# A nanobody on the helices of a CsgD family regulator

Near the N-terminus of a DNA-binding CsgD family transcriptional regulator from Seleniivibrio lies a mostly helical surface. Glycines and serines leave shallow spaces between its larger hydrophobic side chains, and a glutamate offers a partner for hydrogen bonds. This is the patch covered by our binder, a 114-residue nanobody.

Target sequence: MLKRKELTSILDFSLELLNLRTYSGFTSTVMGLKGLFEFDFVHIGAVYFSEEWKMQTFYTNLNVMKEWSPYQYSTSHAPNDPVYHMVSAGKTMMWWEELPPAITTAVGTESSLPNLCGYSFSKVAPDKSRTAVISFGGREFFKNERTEELLYYIYPHLANAYYRLSEMNDIDPGLISGREMDVLRWLKAGKTSWEISKILDISENTVNFHIKNIKRKLNATNRQHAVAIAIANSIIS

Starting nanobody: QVQLVESGGGLVQVGGSLRLSCVVSGSVSSFPGMGWYRQAPGKRREMVADIYIFDYKEYAGSVKGRFTISRDNAKKTSYLQMNNVKPEDTGVYYCRLVSSGEYWGQGTQVTVSS

Predicted structure:
Amino acid sequence: MLKRKELTSILDFSLELLNLRTYSGFTSTVMGLKGLFEFDFVHIGAVYFSEEWKMQTFYTNLNVMKEWSPYQYSTSHAPNDPVYHMVSAGKTMMWWEELPPAITTAVGTESSLPNLCGYSFSKVAPDKSRTAVISFGGREFFKNERTEELLYYIYPHLANAYYRLSEMNDIDPGLISGREMDVLRWLKAGKTSWEISKILDISENTVNFHIKNIKRKLNATNRQHAVAIAIANSIIS
Amino acid sequence: QVQLVESGGGLVQVGGSLRLSCVVSGSVSSFPGMGWYRQAPGKRREMVADIYIFDYKEYAGSVKGRFTISRDNAKKTSYLQMNNVKPEDTGVYYCRLVSSGEYWGQGTQVTVSS
């Protein structure tokens, strides 16, 4: 059971997250959690429900000294990944004796952190386009009822801060919505805006609006450039 | 208007001590991160020390054990205590605040003389 000091810390943490508008503010707030419990990394990503599910990483703090990068982006795809089953089953929390590949790939695929343990928490986006998955862990991280309870109260605020930051126009260009992802995949297949409109049963003007947003988010000059950037950054395959 | 004003810089002898202060003024509702960075002429600005909520602190390797960062949220102030200073500590020291945005001070010169 959490003590009064710990409950006060959760409230203070929540207040700090409420007004964040930059990744640097988010990073500073998350780093402060090291004053409350031990961990090696934190990872925040989103699982997208489409024909081909994937996790896109939006934040990781691998090693305390690693510089935060708003353009650090990776995508993982594994049909049988435990993270997918967690999200599909609607589970809000999991303890992992061995972190799922979708997470370990994002935090250190070159074998820098083998055999990591950790917790993952999930929260569906308000618009239901994706599910945030927030993970804490490390090599010396262990299953602990106090840490689990603390994270249980913290994770919704982290998820909401992520969703808010991802909706702001001055953040990571890799924040492609589920509908924008659908449009982007058909653009890759060479379809015109009219063809995409018929495929997705939406107006051509709506398709062009999504393409405009895709180009802005990827900092692309035209739709072909947007597809090239998306492939190069593993946003699509 | 958020402003950061550094003070306490100046000339200090090798092995001596100096305390830098940074006062934050203006409408700031939260202080998730405060820090000190430094820049020597012709070099990149580098992190010296950061302090986060819950008093978690980080230091550059070159200053660990010699420098101590602290803060007083009631006074909206961060401090950098510099002990046993070395010639390589010479540079312009900038206060940094991470809050609703990222804010920097004008800098204060620290010069370590032999």
């Amino acid at each position: 059971m959490l003590k009064r000091k710990e409950l006060t810390s959760i409230l203070d943490f929540s207040l700090e997250l409420l007004n964040l508008r930059t990744y640097s503010g988010f990073t500073s707030t998350v780093m402060g959690l090291k004053g409350l419990f031990e961990f090696d990394f934190v990872h925040i990503g989103a699982v997208y429900f489409s024909e081909e599910w994937k996790m896109q990483t939006f934040y990781t703090n691998l090693n305390v000294m690693k510089e935060w990068s708003p353009y650090q982006y990776s995508t993982s795809h594994a049909p049988n990944d435990p993270v997918y089953h967690m999200v599909s089953a609607g589970k809000t929390m999991m303890w992992w004796e061995e972190l799922p590949p979708a997470i370990t790939t994002a935090v250190g695929t070159e074998s820098s952190l083998p055999n990591l343990c950790g917790y993952s928490f999930s929260k569906v986006a308000p618009d239901k386009s994706r599910t945030a998955v927030i993970s804490f862990g490390g090599r010396e991280f262990f299953k602990n009822e106090r840490t689990e309870e603390l994270l249980y109260y913290i994770y919704p605020h982290l998820a909401n801060a992520y969703y808010r930051l991802s909706e702001m126009n001055d953040i990571d260009p890799g924040l492609i919505s589920g509908r924008e992802m659908d449009v982007l995949r058909w653009l890759k297949a060479g379809k015109t805006s009219w063809e995409i409109s018929k495929i997705l049963d939406i107006s051509e003007n709506t398709v062009n609006f999504h393409i405009k947003n895709i180009k802005r988010k990827l900092n692309a000059t035209n739709r072909q450039h947007a597809v090239a950037i998306a492939i190069a950054n593993s946003i699509i395959s | 208007q958020v402003q950061l004003v550094e003070s306490g810089g100046g000339l200090v002898q090798v092995g001596g001590s100096l305390r830098l202060s940074c006062v934050v003024s203006g409408s700031v509702s939260s202080f998730p991160g405060m820090g000190w960075y430094r820049q020597a002429p012709g070099k990149r600005r580098e992190m010296v020390a950061d302090i986060y909520i819950f008093d978690y602190k980080e230091y550059a390797g070159s200053v660990k054990g010699r420098f101590t960062i602290s803060r007083d949220n009631a006074k909206k102030t961060s401090y950098l205590q510099m002990n046993n200073v070395k010639p390589e500590d010479t540079g312009v020291y900038y206060c940094r605040l991470v809050s609703s945005g990222e804010y920097w001070g004008q800098g204060t010169q620290v010069t370590v003389s032999s």

All structures and binding outcomes here are computational estimates, and none has been measured. Residues are numbered sequentially along each chain, without an antibody numbering scheme. Each variant is compared with the parent sequence, meaning the best design up to that point.

At the start, the nanobody's CDR1 loop meets target Glu16 and Thr29. CDR2 lays Tyr52, Ile53, Phe54 and Tyr56 across the helical surface around target Gly32, while Val98 of CDR3 rests on target Ser24, Gly25 and Ser28.

## Polar side chains in CDR2 and CDR1

The swap E58Y leaves predicted binding about the same. Binder Glu58 only grazes target Met31, and the tyrosine finds no lasting partner. Binder Pro32 picks up a contact with target Leu20, without evident benefit, and the swap is not kept.

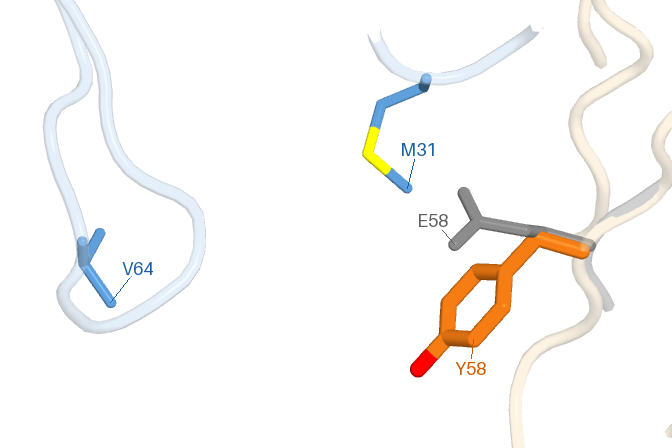
E58Y near target Met31 and Val64, with the old side chain in gray, the new one in orange and target residues in blue. Dashes in these pictures mark polar contacts in a single prediction; the discussion ignores those that don't recur across predictions.

With S30G, the modelled interaction is essentially unchanged. Binder Ser30 hydrogen-bonds to target Glu16, whereas glycine, lacking the hydroxyl, just brushes it. That bond seems to count for little in this setting. The parent sequence keeps its serine.

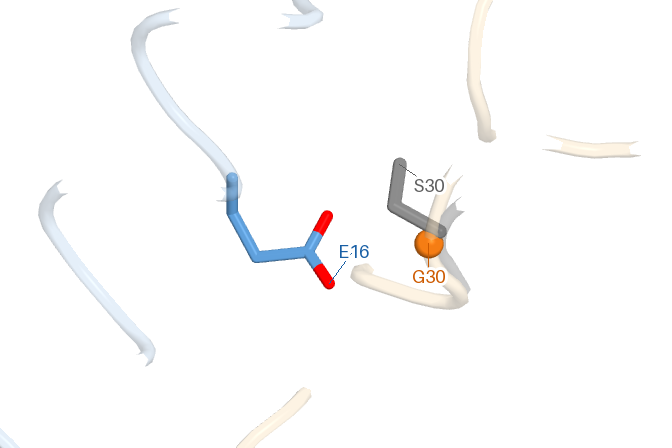
S30G beside target Glu16.

## The CDR2 tyrosines

Y56I is predicted to impair binding severely. Binder Tyr56 lies against target Met31 and Lys34, and with isoleucine there the nanobody cannot be placed reliably. A plausible reading is that a broad ring covers these long, flexible side chains in a way that a shorter, branched one cannot. Tyr56 stays.

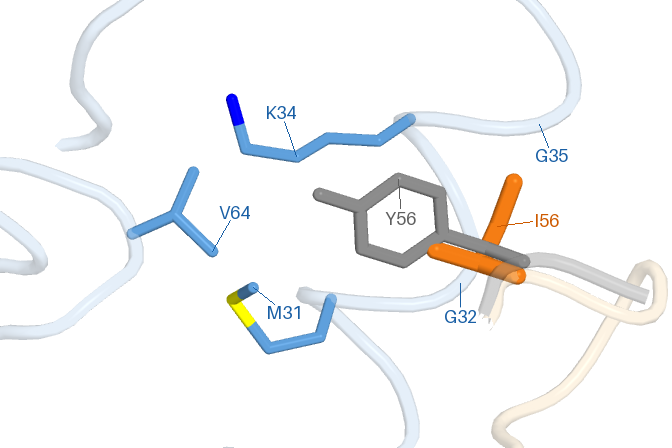
Y56I laid onto the parent's pose, with target Met31, Lys34 and nearby residues.

The modelled interaction also gets far weaker with Y52L+Y56N. In the parent, binder Tyr52 covers target Ser28, Met31 and Gly32, sharing the methionine with Tyr56. The variant has no dependable pose from which to read new contacts. Removing both rings probably strips away much of the packing surface, though the blame cannot be divided between the swaps. Both are dropped.

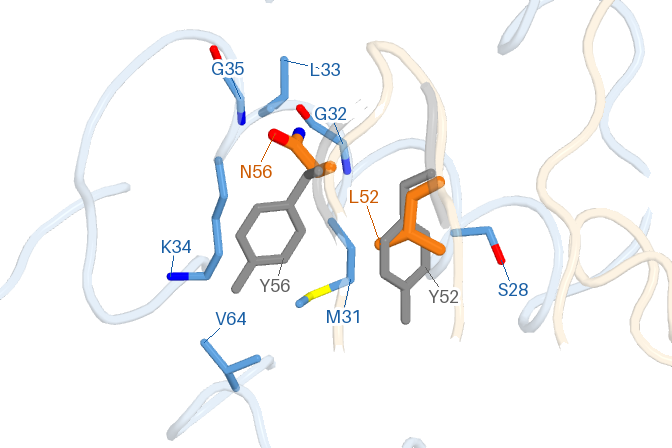
Y52L+Y56N laid onto the parent's pose, with target Ser28, Met31, Gly32 and Lys34.

## CDR1 packing and the CDR3 edge

P32L is predicted to improve binding. Binder Pro32 sits against target Glu16 and Thr29. Leucine keeps the glutamate contact and trades the threonine for target Gly25, while binder Ser30 loses its hydrogen bond to Glu16. Glycine leaves a helix's backbone exposed, so the longer leucine may be filling space that proline cannot reach. The swap joins the parent sequence.

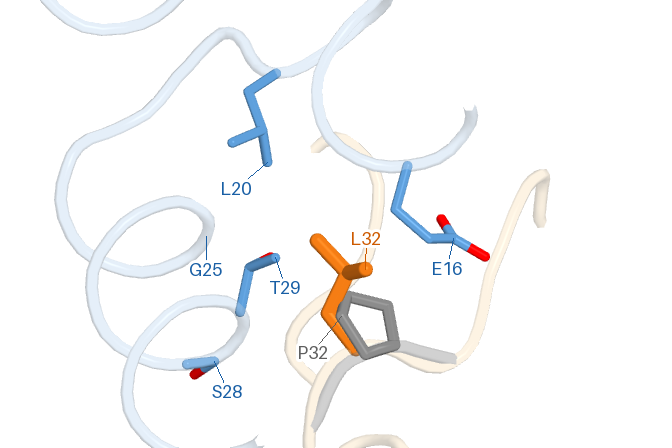
P32L with the old binder laid onto the new pose, near target Glu16, Gly25 and Thr29.

In CDR3, E102D makes the modelled interaction stronger. The contacts do not explain why, since glutamate and aspartate alike only skim target Ser24. The swap preserves the negative charge on a side chain one carbon shorter, and it is carried forward alongside P32L.

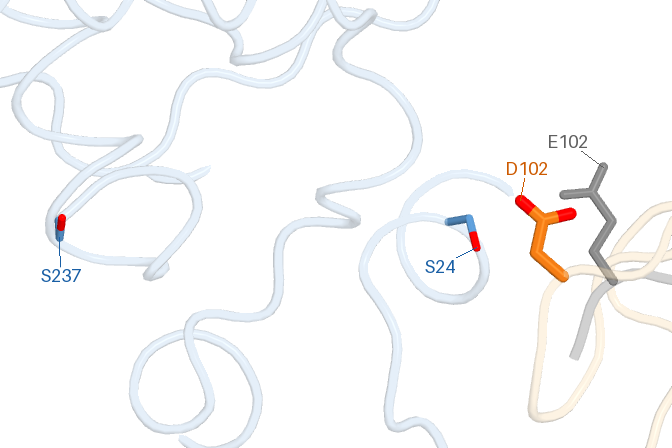
E102D with target Ser24 and Ser237.

## Binder position 52 and target Met31

Y52F makes no appreciable difference to predicted binding. Both rings rest on target Ser28 and Met31, which suggests that the tyrosine's hydroxyl is dispensable. This variant is not adopted.

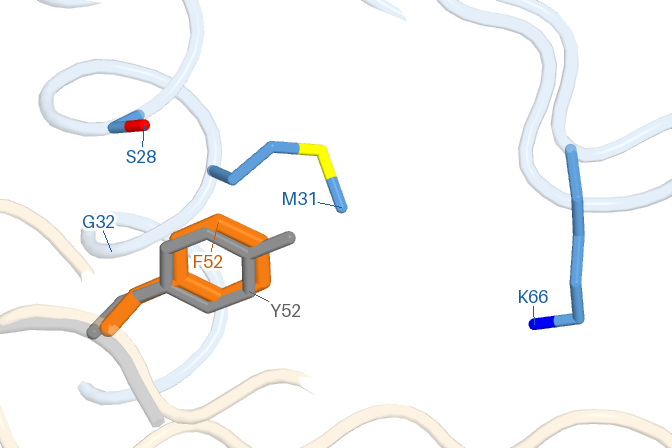
Y52F with target Ser28, Met31, Gly32 and Lys66.

With Y52S, the modelled interaction gets weaker. Serine gives up the ring's contacts with target Ser28 and Met31, instead touching target Gly32 and hydrogen-bonding to its backbone, and the pose shifts. Binder Ser30 now meets target Glu16, and binder Leu32 moves from target Gly25 to Phe13 and Thr29. Binder Ile53 and Tyr56 lose target Thr29 and Met31, respectively. The new hydrogen bond apparently cannot replace a ring that helps seat the loop, and the swap is discarded.

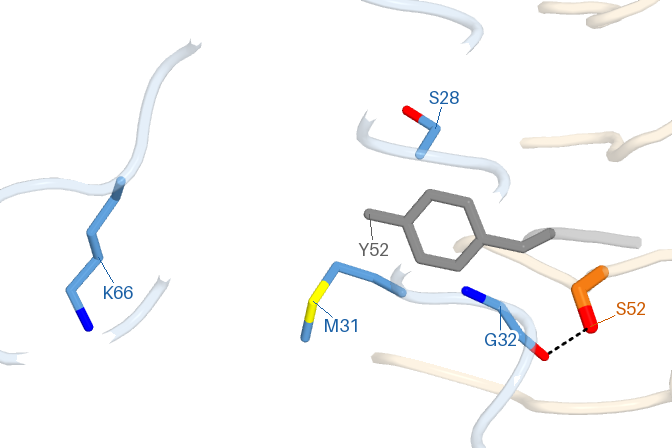
Y52S with target Ser28, Met31, Gly32 and Lys66.

## The patch around target Phe13 and Leu36

F54I+S99T brings a large drop in predicted binding. Binder Phe54 nestles among target Ser9, Phe13, Gly35 and Leu36, while binder Ser99 has no consistent partner. After the swaps, no trustworthy pose emerges. The lost ring is the likelier cause given its contacts, but neither swap is tested alone, and neither is kept.

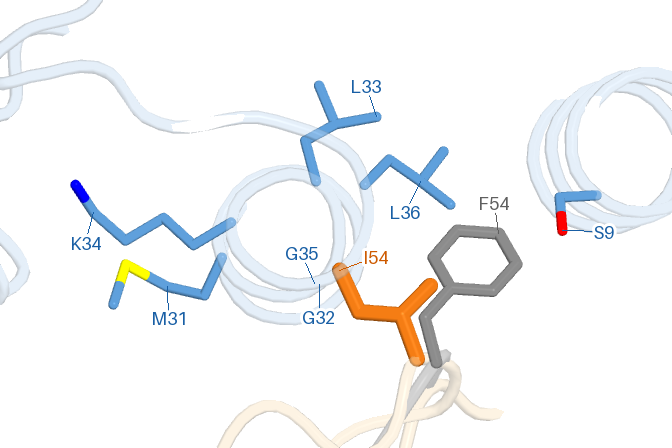
F54I laid onto the parent's pose, with target Ser9, Gly35, Leu36 and their neighbours.

F54H+S100T is likewise predicted to impair binding greatly. Histidine retains target Ser9, Gly35 and Leu36 and adds Gly32, but loses Phe13, and binder Ile53 parts from target Thr29. Binder Ser100 only brushes target Thr22, and threonine is similarly peripheral at Arg21 and Thr22. A smaller, more polar ring may suit this greasy patch poorly, although the CDR3 swap could contribute. The parent sequence stands.

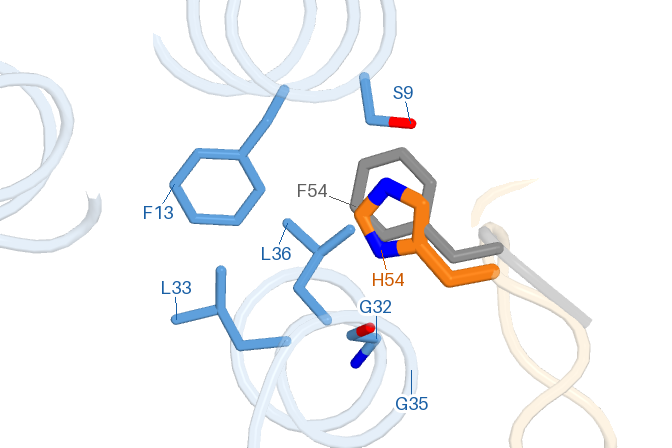
F54H among target Ser9, Phe13, Gly32, Gly35 and Leu36.

The single swap F54W weakens the modelled interaction. Tryptophan holds on to target Ser9, Phe13 and Leu36, and exchanges target Gly35 for Gly32 and Leu33. Again binder Ile53 loses target Thr29, so the bulkier ring may fit only at its neighbour's expense. Phe54 is retained.

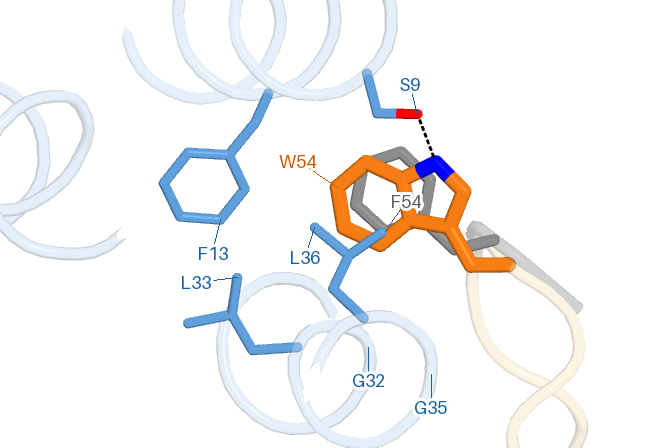
F54W among target Ser9, Phe13, Gly32, Leu33 and Leu36.

## The rim, at target Glu16 and Lys66

S30G, now made in a parent carrying P32L+E102D, is predicted to impair binding. Serine and glycine both make only glancing contact with target Glu16, and binder Phe54 gains target Leu33, so the contacts offer no clear cause. The swap is rejected. Its neutral result earlier suggests that the cost of a flexible glycine depends on the surrounding sequence.

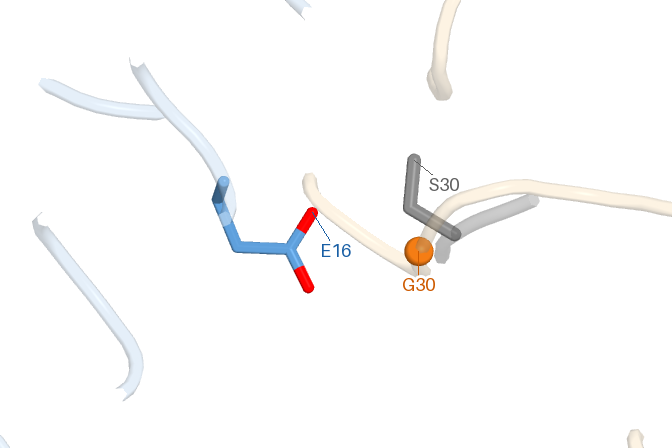
S30G next to target Glu16.

Predicted binding holds steady with E58K. Binder Glu58 grazes target Met31 and Lys66, whereas lysine has no stable contact. Elsewhere, binder Phe54 adds target Leu33. Since both a ring and a reversed charge are tolerated, position 58 probably contributes little. The parent keeps its glutamate.

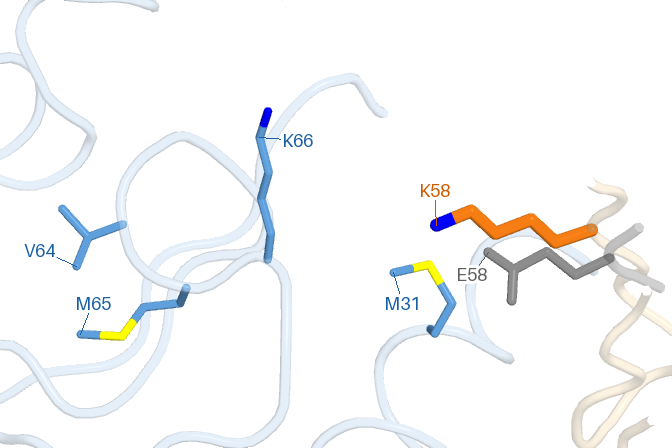
E58K near target Met31, Val64, Met65 and Lys66.

## CDR1 and CDR2 along the target helices

The modelled interaction gets stronger with G33L+Y52F. Binder Gly33 hardly reaches target Ser28, but leucine settles against it, while binder Val98 loses its contact there. Binder Phe52 keeps target Ser28 and Met31 and adds Gly32. Y52F alone was neutral in this same parent, which points to the leucine filling a gap, either by itself or in concert with the phenylalanine. Both swaps enter the parent sequence.

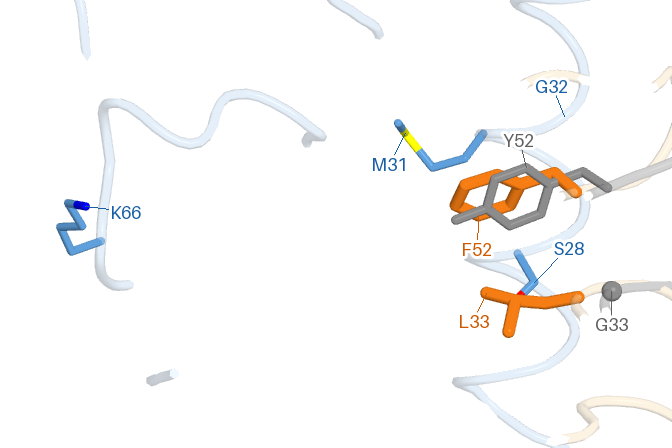
G33L+Y52F with target Ser28, Met31, Gly32 and Lys66.

F54V is predicted to impair binding. Valine still touches target Phe13 and Gly35 but loses Ser9 and Leu36. Binder Ile53 trades target Gly32 for Phe13, and binder Val98 regains target Ser28. The hydrogen bond from binder Ser30 to target Glu16, present again in this parent, disappears. Valine seems too short to span the patch, so Phe54 stays.

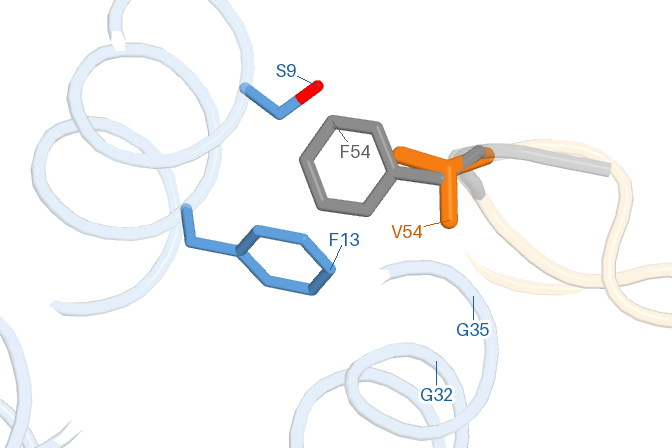
F54V with the old binder laid onto the new pose, near target Ser9, Phe13, Gly32 and Gly35.

L32F+L33G gives a weaker modelled interaction. Binder Phe32 keeps the leucine's contacts with target Glu16 and Gly25 and adds Leu20, while binder Gly33 falls almost out of reach of target Ser28. Binder Ile53, Phe54 and Tyr56 gain target Phe13, Leu33 and Gly32, respectively, so added contacts need not mean a better fit. Reopening the gap at Ser28 may be the cost, but the larger ring could also be responsible. Neither swap is kept.

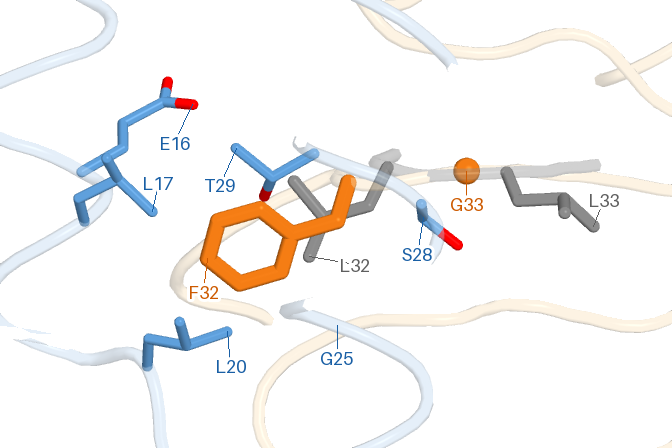
L32F+L33G with target Glu16, Leu20, Gly25 and Ser28.

## The interface as a whole

The best design overall carries P32L+G33L+Y52F+E102D. It is predicted to bind far better than the starting nanobody, and its interface is modelled with confidence.

Final nanobody: QVQLVESGGGLVQVGGSLRLSCVVSGSVSSFLLMGWYRQAPGKRREMVADIFIFDYKEYAGSVKGRFTISRDNAKKTSYLQMNNVKPEDTGVYYCRLVSSGDYWGQGTQVTVSS

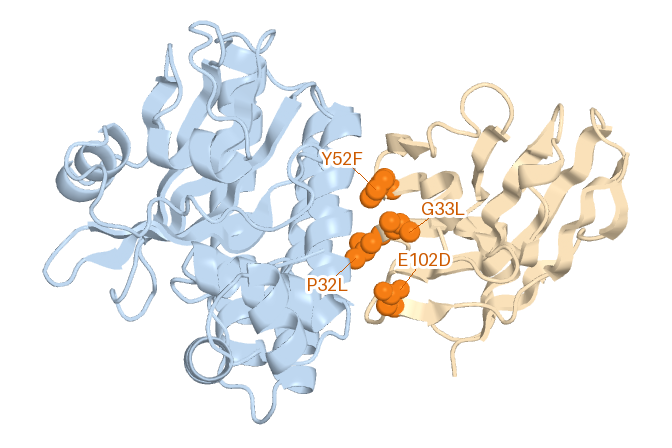
The whole final complex, with the target in pale blue, the binder in pale orange and side chains that differ from the start as orange spheres.

The predictions favor a binder that covers these helices with aromatic and aliphatic side chains, led by CDR2. Binder position 54 does best with phenylalanine, spanning target Ser9, Phe13, Gly35 and Leu36. Tyrosine is favored at 56, over target Met31 and Lys34, and either phenylalanine or tyrosine serves at 52. Binder Ile53 and Val98 add packing, though neither is varied here.

In CDR1, the favored arrangement has leucines at 32 and 33, reaching the small target residues Gly25 and Ser28, with binder Ser30 kept beside target Glu16. At the binder's edges, aspartate is preferred to glutamate at 102 for no visible reason, and position 58 accepts the alternatives tried.

The predictions argue against replacing the CDR2 rings with smaller or more polar side chains, enlarging position 54 to tryptophan, or putting glycine at 30 in the improved sequence. What they reward on this surface is hydrophobic packing sized to the space available.